The target, a putative zinc ribbon domain-containing protein, has the sequence: MEEKYCQSCAMPMGDTDEMYGSNLDGTKNEDYCKYCYMEGTFTSDISMEKMIEVCVPHMVSANSAMNEDEARKMMKEFFPTLKRWKIG

The starting binder is an antibody Fv with the sequences: VH: QVQLVQSGAEVKKPGSSVKVSCKASGYTFLLYGYSWVRQAPGQGLEYLGYINLVILTANYNEKFKGRVTITADKSTSTAYMELSSLRSEDTAVYYCARFGLWSEDPEGEEVWGQGTMVTVSS VL: DVVMTQSPLSLPVTLGQPASISCRSSQSVVNSYGINLLNWFQQRPGQSPRRLIYKASTRASGVPDRFSGSGSGTDFTLKISRVEAEDVGVYYCMQGRKSPPTFGQGTKLEIK

Computed backbone of the complex, before any changes:
């Protein structure tokens, strides 16, 4: 079984439909979470760098061992591999 | 439900090493970190370190620098903590905890292993 | 290391009554975003620790609303509005602002 994570913000989406975004026809989107993708479109039109900065406070507030620099480093290394942010 | 299952209790002599495993049941662990915390009998909690599985970087409490090594095997969903040069004061229950690196409620989704008793005696 | 000092260390309480635990840090635990990186853990007898509160006042998923956290900077409080039998255990505060994360000594909550 392959774990699914949002191809925009890296959030794990799990086995239930609760965290998944939606296509235009209302069906579950397999690639993006509900915070990033609704009704067939991205919920905001922002750069990868801005998405990383939005995510930093959440990561550092959730994880006592992770500081801002580590959070940015992780996301800068990982986010370019996600479908939304791939160069091409 | 996700569970973390740790390896069994160990009795060790001073000067030896112990390696505790922590295996996640259920789903794979791509976007998680694993922390290690210990608790000596009748005492409070003490942080050892953690590993970020996205970038494979481990961070340690400086108190244990040189004696603790934290690693992970993504293919088996297993994290490891090895403590070397054991002393009697290292007698403790060792816990692993998995935390989400990103989620809607990341700390609310934190999962703890059952603990591994390590006894160091002559 | 940041020293976390809890008070009281032993807290006998009557069922149904409120309980309050204080935690003071030797340094501010506020990050550059204004977030208090202060956590509360519960450890029931014979069990692994469980996070109750993070960011000083946010309840973790599945934690009853009778638990609340407050405070900022260096002074923090965990309150239980109505203590239940299942609340017996040891409560720890923990700061996540400075490496290494450090815990308070623990507060043992017991039913009178």
């Amino acid at each position: 079984m392959e774990e699914k994570y949002c191809q925009s913000c890296a959030m794990p989406m799990g086995d239930t439909d609760e965290m998944y975004g939606s296509n235009l026809d209302g069906t579950k989107n397999e690639d993006y979470c509900k915070y990033c993708y609704m009704e067939g479109t991205f919920t905001s039109d922002i750069s990868m760098e801005k998405m990383i900065e939005v995510c930093v406070p959440h990561m550092v507030s959730a994880n006592s061992a992770m500081n801002e620099d580590e959070a940015r480093k992780m996301m800068k290394e990982f986010f370019p591999t996600l479908k939304r942010w791939k160069i091409g | 439900q996700v569970q973390l299952v740790q390896s069994g209790a160990e009795v060790k002599k001073p000067g030896s090493s112990v390696k505790v495993s922590c295996k996640a049941s259920g789903y794979t662990f791509l976007l998680y970190g694993y922390s290690w915390v210990r608790q000596a009998p009748g005492q409070g909690l003490e942080y050892l370190g953690y590993i970020n599985l996205v970038i494979l970087t481990a961070n340690y409490n400086e108190k244990f620098k040189g004696r603790v090594t934290i690693t992970a095997d993504k293919s088996t969903s297993t994290a490891y903590m090895e403590l070397s040069s054991l002393r009697s004061e290292d007698t403790a229950v060792y816990y692993c905890a998995r935390f989400g690196l990103w989620s809607e409620d990341p700390e609310g989704e934190e999962v703890w292993g059952q603990g591994t008793m390590v006894t160091v005696s002559s | 290391d940041v020293v976390m000092t809890q008070s009281p260390l032993s807290l006998p309480v009557t069922l149904g009554q409120p309980a309050s635990i204080s935690c003071r840090s030797s340094q501010s635990v506020v990050n550059s975003y204004g977030i208090n990186l202060l956590n509360w853990f519960q450890q029931r007898p014979g069990q692994s620790p469980r996070r109750l509160i993070y960011k000083a006042s946010t309840r973790a998923s599945g934690v009853p609303d009778r638990f609340s956290g407050s405070g900022s900077g260096t002074d923090f409080t965990l309150k239980i509005s109505r203590v239940e039998a299942e609340d017996v255990g040891v409560y720890y505060c923990m700061q996540g602002r400075k490496s290494p994360p450090t815990f308070g000594q623990g507060t043992k909550l017991e039913i009178k």

The site spans two parts of the target. One is the N-terminal loop region between M1 and D15. The other runs from E53 to F78, where the V60–N67 loop links two helical stretches. Residues are numbered sequentially along each chain, not by an antibody convention. All structures and binding outcomes described here are computed, and none has been measured. Each variant is compared with the parent, the best design up to that round.

## Round 1: light-chain L37R

The first mutation replaces a leucine in CDR-L1 with arginine. The starting design cannot be placed reliably on the target, so the contacts of its residues, this leucine included, are unknown. Predicted affinity is about the same, and the parent stays. The variant's placement is also uncertain, leaving no contacts to interpret.

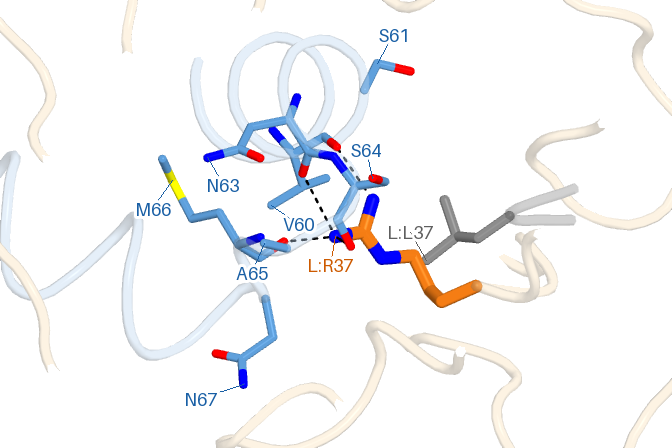
Light-chain L37R with target residues V60, S61 and N63–N67, showing the old side chain in gray, the new one in orange and the target's residues in blue. In every panel, a dashed line is a polar contact in that particular model; the discussion ignores those that don't recur across predictions.

## Round 2: heavy-chain T28Q

A CDR-H1 threonine with unknown contacts becomes the longer glutamine. Computed binding hardly moves, and the mutation is not kept. The glutamine only grazes target M1 and E3, probably too lightly to matter.

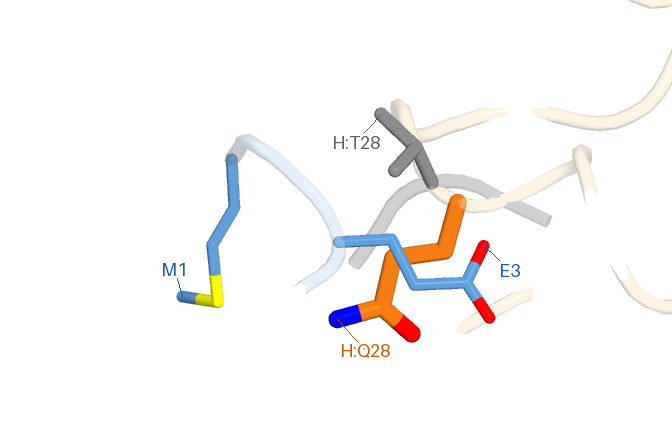
Heavy-chain T28Q with target M1 and E3.

## Round 3: heavy-chain E107Y + light-chain Y33L

This round exchanges a CDR-H3 glutamate for tyrosine and a CDR-L1 tyrosine for leucine. Neither original residue has an established partner. The pair leaves predicted affinity essentially unchanged and is set aside. No dependable binding geometry emerges, and two neutral mutations cannot be told from two that cancel.

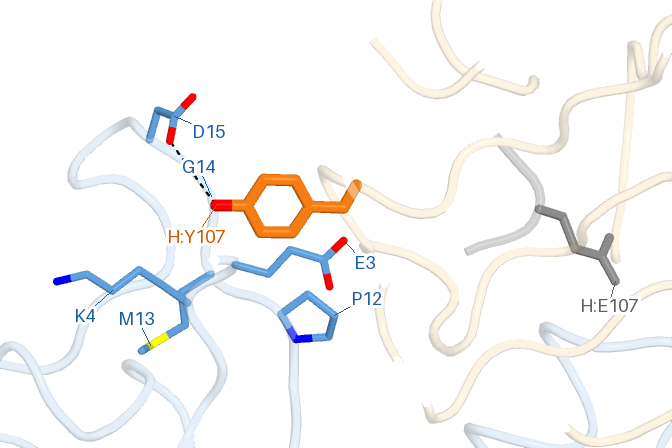
Heavy-chain E107Y with target E3, K4 and P12–D15, the old binder superimposed on the new pose.

## Round 4: light-chain P101Y

Tyrosine replaces a CDR-L3 proline whose contacts are undefined. Computed binding stays level, so the proline remains. The tyrosine lies against target S64 and A65 and hydrogen-bonds to the backbone of S64. These contacts look useful, and they do not explain the lack of a gain.

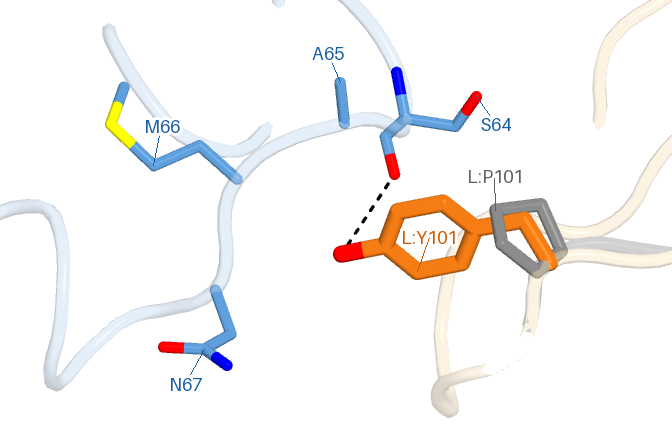
Light-chain P101Y with target S64–N67.

## Round 5: heavy-chain L31T + L101V

Two leucines without known partners give way to smaller, branched residues, threonine in CDR-H1 and valine in CDR-H3. The variant is comparable to the parent in predicted affinity and does not replace it. Heavy-chain V101 rests against target M59, while T31 makes no lasting contact. Their separate effects cannot be resolved.

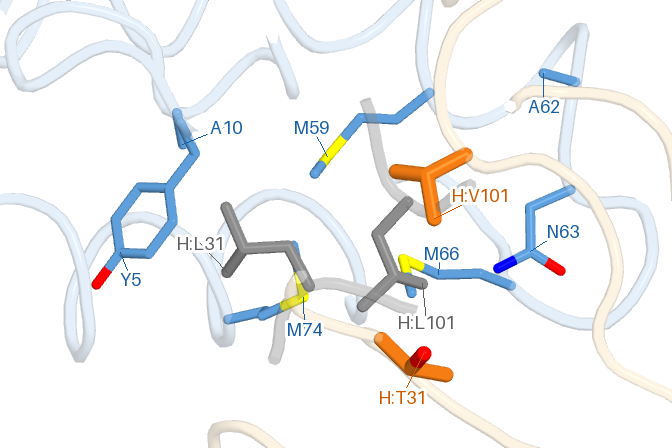
Heavy-chain L31T + L101V with target residues including Y5, M59, M66 and M74.

## Round 6: heavy-chain L31D

The same CDR-H1 leucine, its contacts still unknown, now becomes aspartate. Computed binding goes down, and leucine is retained. The variant has no reliable placement, so any explanation is tentative. Since neutral threonine is tolerated here, at least alongside heavy-chain L101V, the cost may come from bringing a negative charge toward an acidic target or from removing that charge from water.

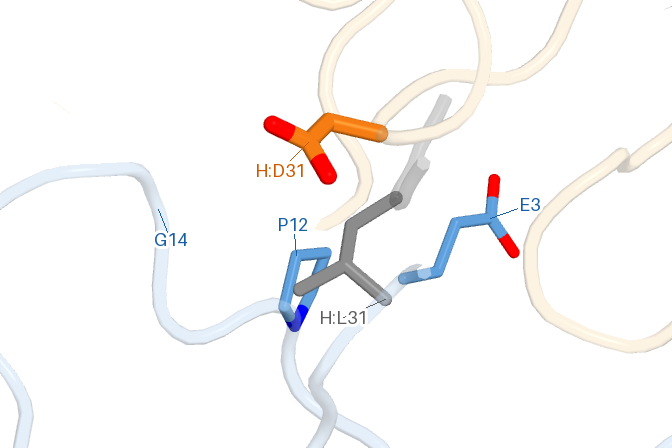
Heavy-chain L31D with target E3, P12 and G14, the old binder superimposed on the new pose.

## Round 7: heavy-chain P106Y

In CDR-H3, a proline with no assigned contacts becomes tyrosine, which frees the backbone and adds an aromatic ring. There is no appreciable change in predicted affinity, and the parent stands. The complex remains too uncertain to show whether the ring finds a partner.

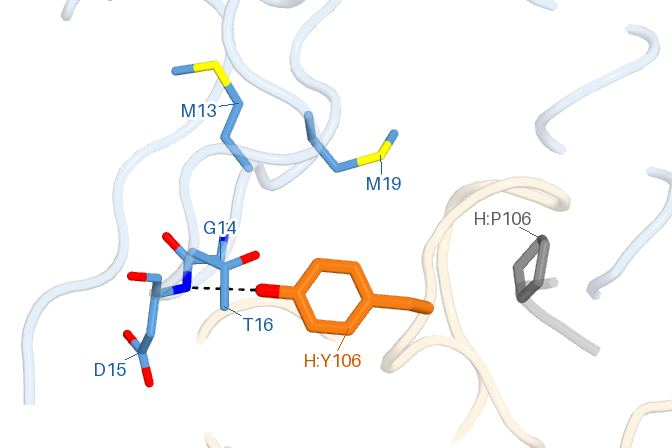
Heavy-chain P106Y with target M13–T16 and M19, the old binder superimposed on the new pose.

## Round 8: light-chain I35R

Arginine takes the place of a CDR-L1 isoleucine whose neighbours on the target are unresolved. Computed binding is much as before, and the mutation is dropped. The arginine leans on target S61 without a hydrogen bond or salt bridge, which suggests that its charged group goes unused.

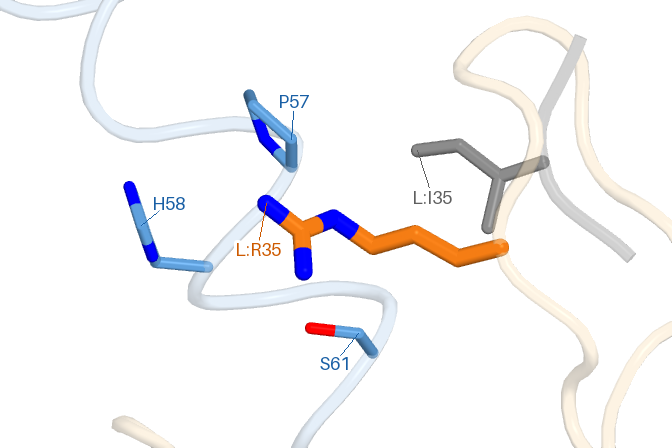
Light-chain I35R with target P57, H58 and S61.

## Round 9: heavy-chain W102R

A CDR-H3 tryptophan, also without defined contacts, is mutated to arginine. Predicted affinity is lower, so the tryptophan stays. Neither complex is dependable enough to supply a structural reason, although a flexible, charged side chain is plausibly a poor substitute for a broad aromatic surface.

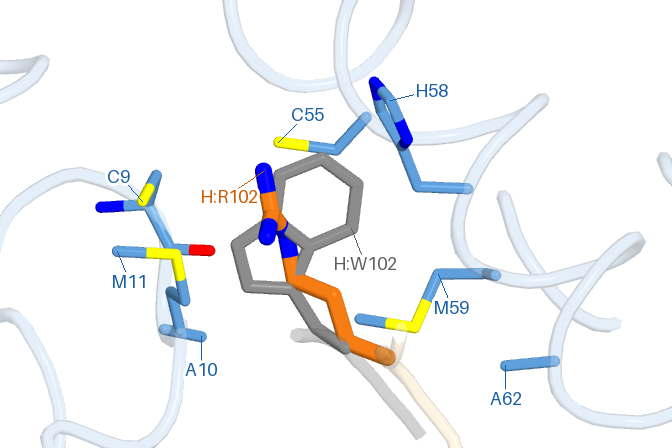
Heavy-chain W102R with target C9–M11, C55, H58, M59 and A62.

## Round 10: heavy-chain F29S

A bulky CDR-H1 phenylalanine, whose contacts in the parent are unknown, becomes a small, polar serine. Computed binding goes up, and this variant becomes the parent. The serine hydrogen-bonds to target E3. A hydroxyl likely suits the acidic N-terminus because it can donate a hydrogen bond to a carboxylate, which a phenyl ring cannot.

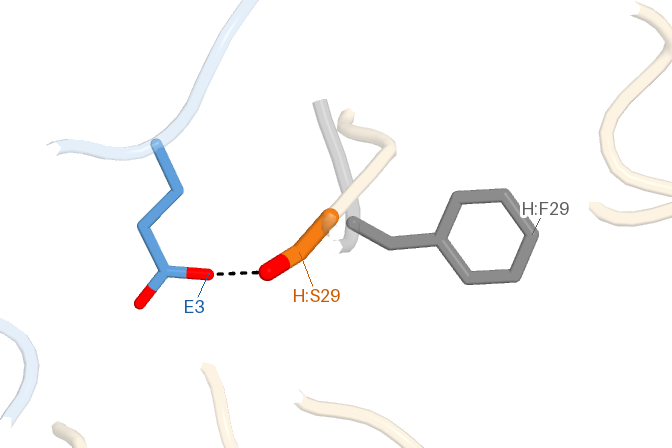
Heavy-chain F29S with target E3.

## Round 11: light-chain L37R

The mutation of round 1 is made on the parent carrying heavy-chain S29, where light-chain L37 only brushes target V60. Predicted affinity is far higher, and the arginine is carried forward.

Light-chain R37 sits against target V60 and hydrogen-bonds to the backbone of V60, N63 and M66. Arginine's reach and its array of donors appear well matched to the carbonyls of this loop. The heavy chain also adjusts: its N52 meets target M74, its I55 meets F78, and its E110 hydrogen-bonds to S64. Heavy-chain L31 leaves target F78, and heavy-chain E107 no longer lies near the like charge of target D15. The contrast with round 1 suggests that the arginine helps only in a suitable setting, here provided by heavy-chain S29.

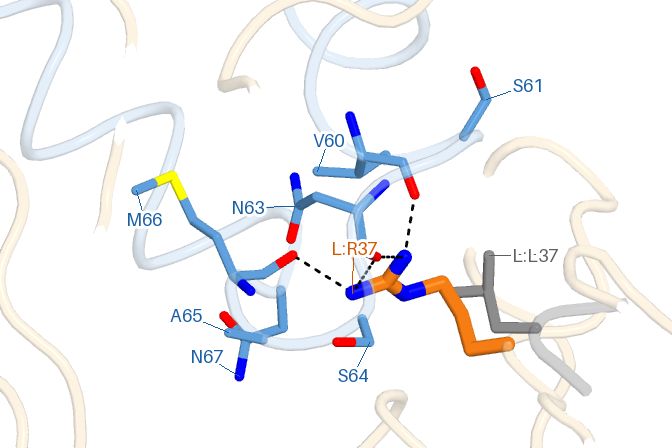
Light-chain L37R with target V60, S61 and N63–N67.

## Round 12: heavy-chain S103N + E107Y

Both mutations lie in CDR-H3. In the parent, S103 shares a backbone-to-backbone hydrogen bond with target H58, and also hydrogen-bonds to target S61 and the backbone of H58 and A62. Heavy-chain E107 has no persistent contact. With the pair, computed binding goes up, and both mutations enter the parent.

Heavy-chain N103 keeps the backbone-to-backbone bond but trades the others for packing against target S61 and A62. Heavy-chain Y107 lies against target D15 and hydrogen-bonds to it, while light-chain R37 gains a bond to the backbone of target S61. Offering an aspartate a donor in place of another acid is a plausible source of the gain, but neither mutation is tested alone.

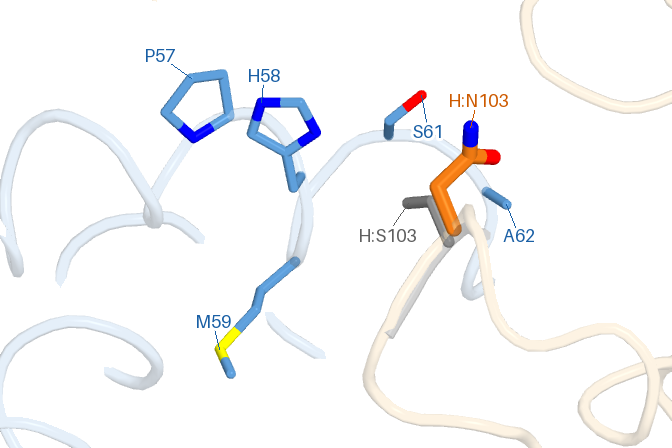
Heavy-chain S103N with target P57–M59, S61 and A62.

## Round 13: heavy-chain F99L + W102E

Two CDR-H3 aromatics change together. In the parent, F99 contacts target N63 and A65. Heavy-chain W102 lies among target C9, A10, M11, P12, C55, H58 and M59, and hydrogen-bonds to the backbone of A10. Predicted affinity is far lower, and both mutations are discarded.

The binder shifts on the target. Heavy-chain E102 holds no stable contact, while L99 forms a backbone-to-backbone bond with target S64. Heavy-chain Y32 and L101 gain contacts around target A62, but heavy-chain L31, I55 and N59 lose target Y5, F78 and E70, respectively. Removing a ring that bridges both parts of the site probably contributes, in keeping with round 9, though F99L may share the cost.

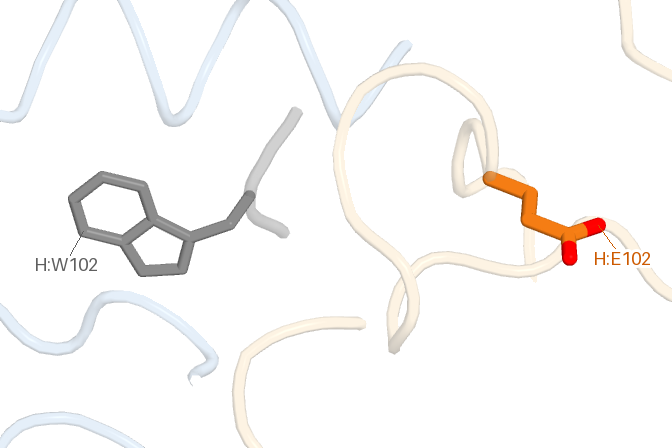
Heavy-chain W102E, with the old binder superimposed on the new pose and no target residue near enough to draw.

## Round 14: heavy-chain E110N

This CDR-H3 glutamate hydrogen-bonds to target S64, and its replacement is shorter and uncharged. Computed binding goes down sharply, and the parent keeps its glutamate. The asparagine has no consistent partner on the target. Heavy-chain N52 and L101 also lose target M74, and heavy-chain N103 loses its backbone bond to target H58. The spread of these losses suggests that the long carboxylate side chain helps seat the wider interface.

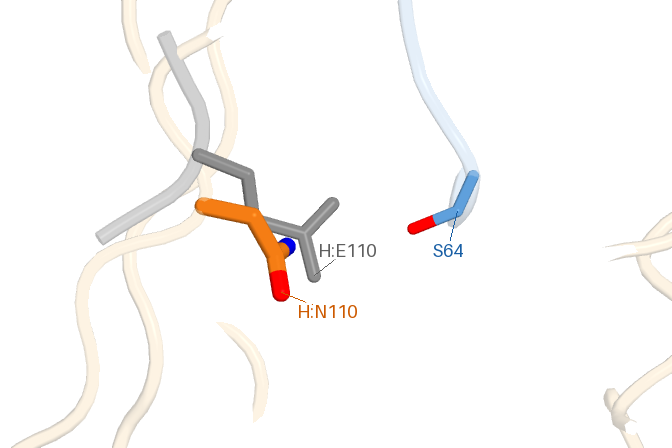
Heavy-chain E110N with target S64.

## Round 15: heavy-chain N52E

A CDR-H2 asparagine that rests against target M74 becomes glutamate. Predicted affinity is effectively the same, and the parent is retained. The glutamate touches both target M66 and M74. Light-chain I35 gains contact with target P57, and light-chain R97 forms a salt bridge with target E68. Meanwhile, heavy-chain L101 loses target M74, heavy-chain N103 loses S61, and light-chain N31 loses E68. The gains and losses may simply balance.

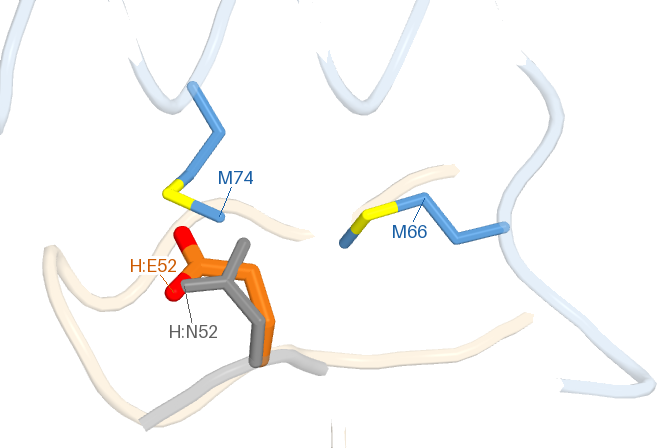
Heavy-chain N52E with target M66 and M74.

## Round 16: heavy-chain S29F

The CDR-H1 serine that hydrogen-bonds to target E3 reverts to phenylalanine. The result is lower predicted affinity, so serine stays. The ring lies against target E2, E3 and Y5, and heavy-chain Y107 gains contact with target E3 and P12. However, the serine's hydrogen bond is gone, heavy-chain L30 loses target Y5, and heavy-chain N103 and E104 lose their bonds to target H58. Added packing apparently fails to repay these losses, and the preference for serine agrees with round 10.

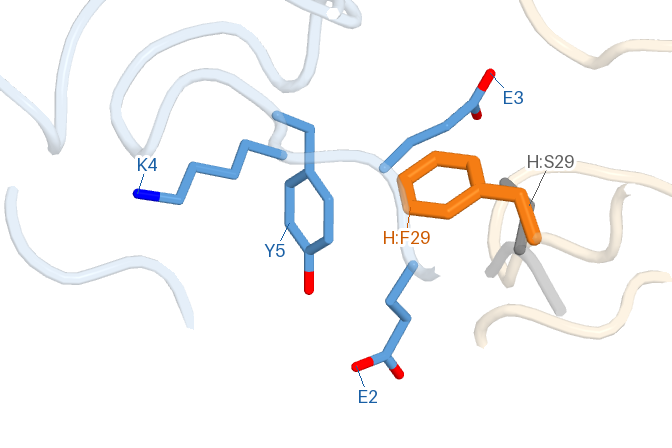
Heavy-chain S29F with target E2–Y5.

## Round 17: heavy-chain N103S + light-chain S99Y

Serine returns to CDR-H3 while a CDR-L3 serine becomes tyrosine. In the parent, heavy-chain N103 bonds backbone to backbone with target H58 and contacts S61 and A62, and light-chain S99 only skims target N67 and E70. Computed binding goes down steeply, and the pair is rejected.

Heavy-chain S103 keeps the backbone bond and adds another to the backbone of target H58, while light-chain Y99 still only skims the same residues. Elsewhere, heavy-chain L30, I55 and L101 lose target Y5, F78 and M74, respectively. This lost hydrophobic packing may explain the drop, but it cannot be assigned to either mutation alone.

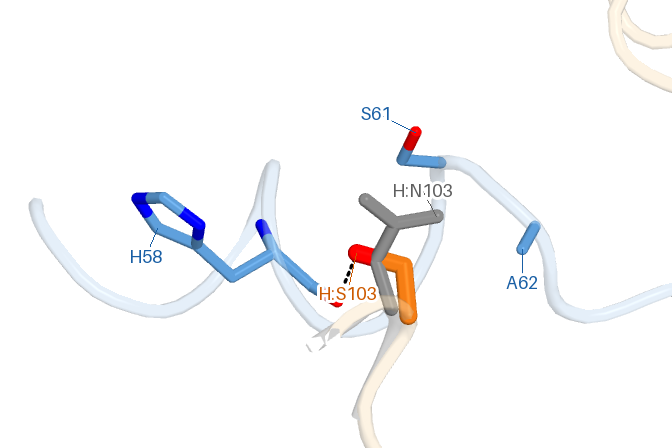
Heavy-chain N103S with target H58, S61 and A62.

## What the predictions favor

The best design of the series is the round 12 variant, which carries heavy-chain F29S + S103N + E107Y and light-chain L37R. Its predicted affinity is far higher than that of the start, and its interface is modelled with moderate confidence.

Its sequences are: VH: QVQLVQSGAEVKKPGSSVKVSCKASGYTSLLYGYSWVRQAPGQGLEYLGYINLVILTANYNEKFKGRVTITADKSTSTAYMELSSLRSEDTAVYYCARFGLWNEDPYGEEVWGQGTMVTVSS VL: DVVMTQSPLSLPVTLGQPASISCRSSQSVVNSYGINRLNWFQQRPGQSPRRLIYKASTRASGVPDRFSGSGSGTDFTLKISRVEAEDVGVYYCMQGRKSPPTFGQGTKLEIK

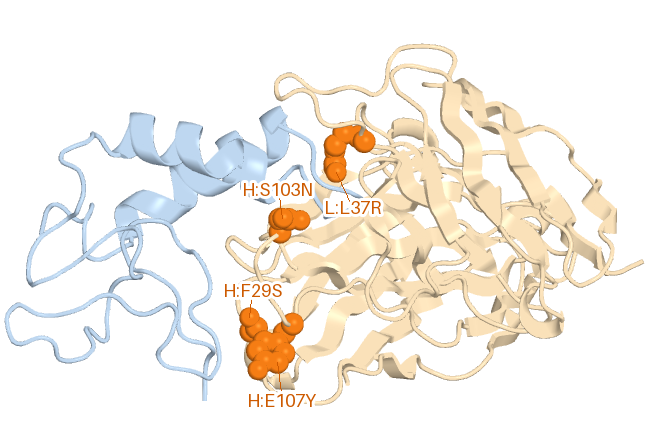
The whole final complex, with the target in pale blue, the binder in pale orange and the side chains that differ from the start as orange spheres.

At the target's V60–N67 loop, the predictions favor long side chains that form hydrogen bonds: arginine at light-chain 37 for the backbone, and glutamate at heavy-chain 110 for S64. At the acidic N-terminus they favor a small donor, serine at heavy-chain 29, and the arginine's benefit appears only with that serine present. Between the two parts of the site they favor a large aromatic, tryptophan at heavy-chain 102.

Heavy-chain F99, N103 and Y107 are supported only by paired mutations. Around these positions, the model places hydrophobic heavy-chain residues, with L30 and L31 against target Y5, and V54, I55 and L101 on the patch formed by target M66, M74 and F78.

The predictions disfavor aspartate at heavy-chain 31, a charged replacement for heavy-chain W102, a short neutral amide at heavy-chain 110 and a phenyl ring at heavy-chain 29. Extra contacts alone often bring no gain in computed binding, so a mutation is best judged by what it preserves across the interface as well as by what it adds.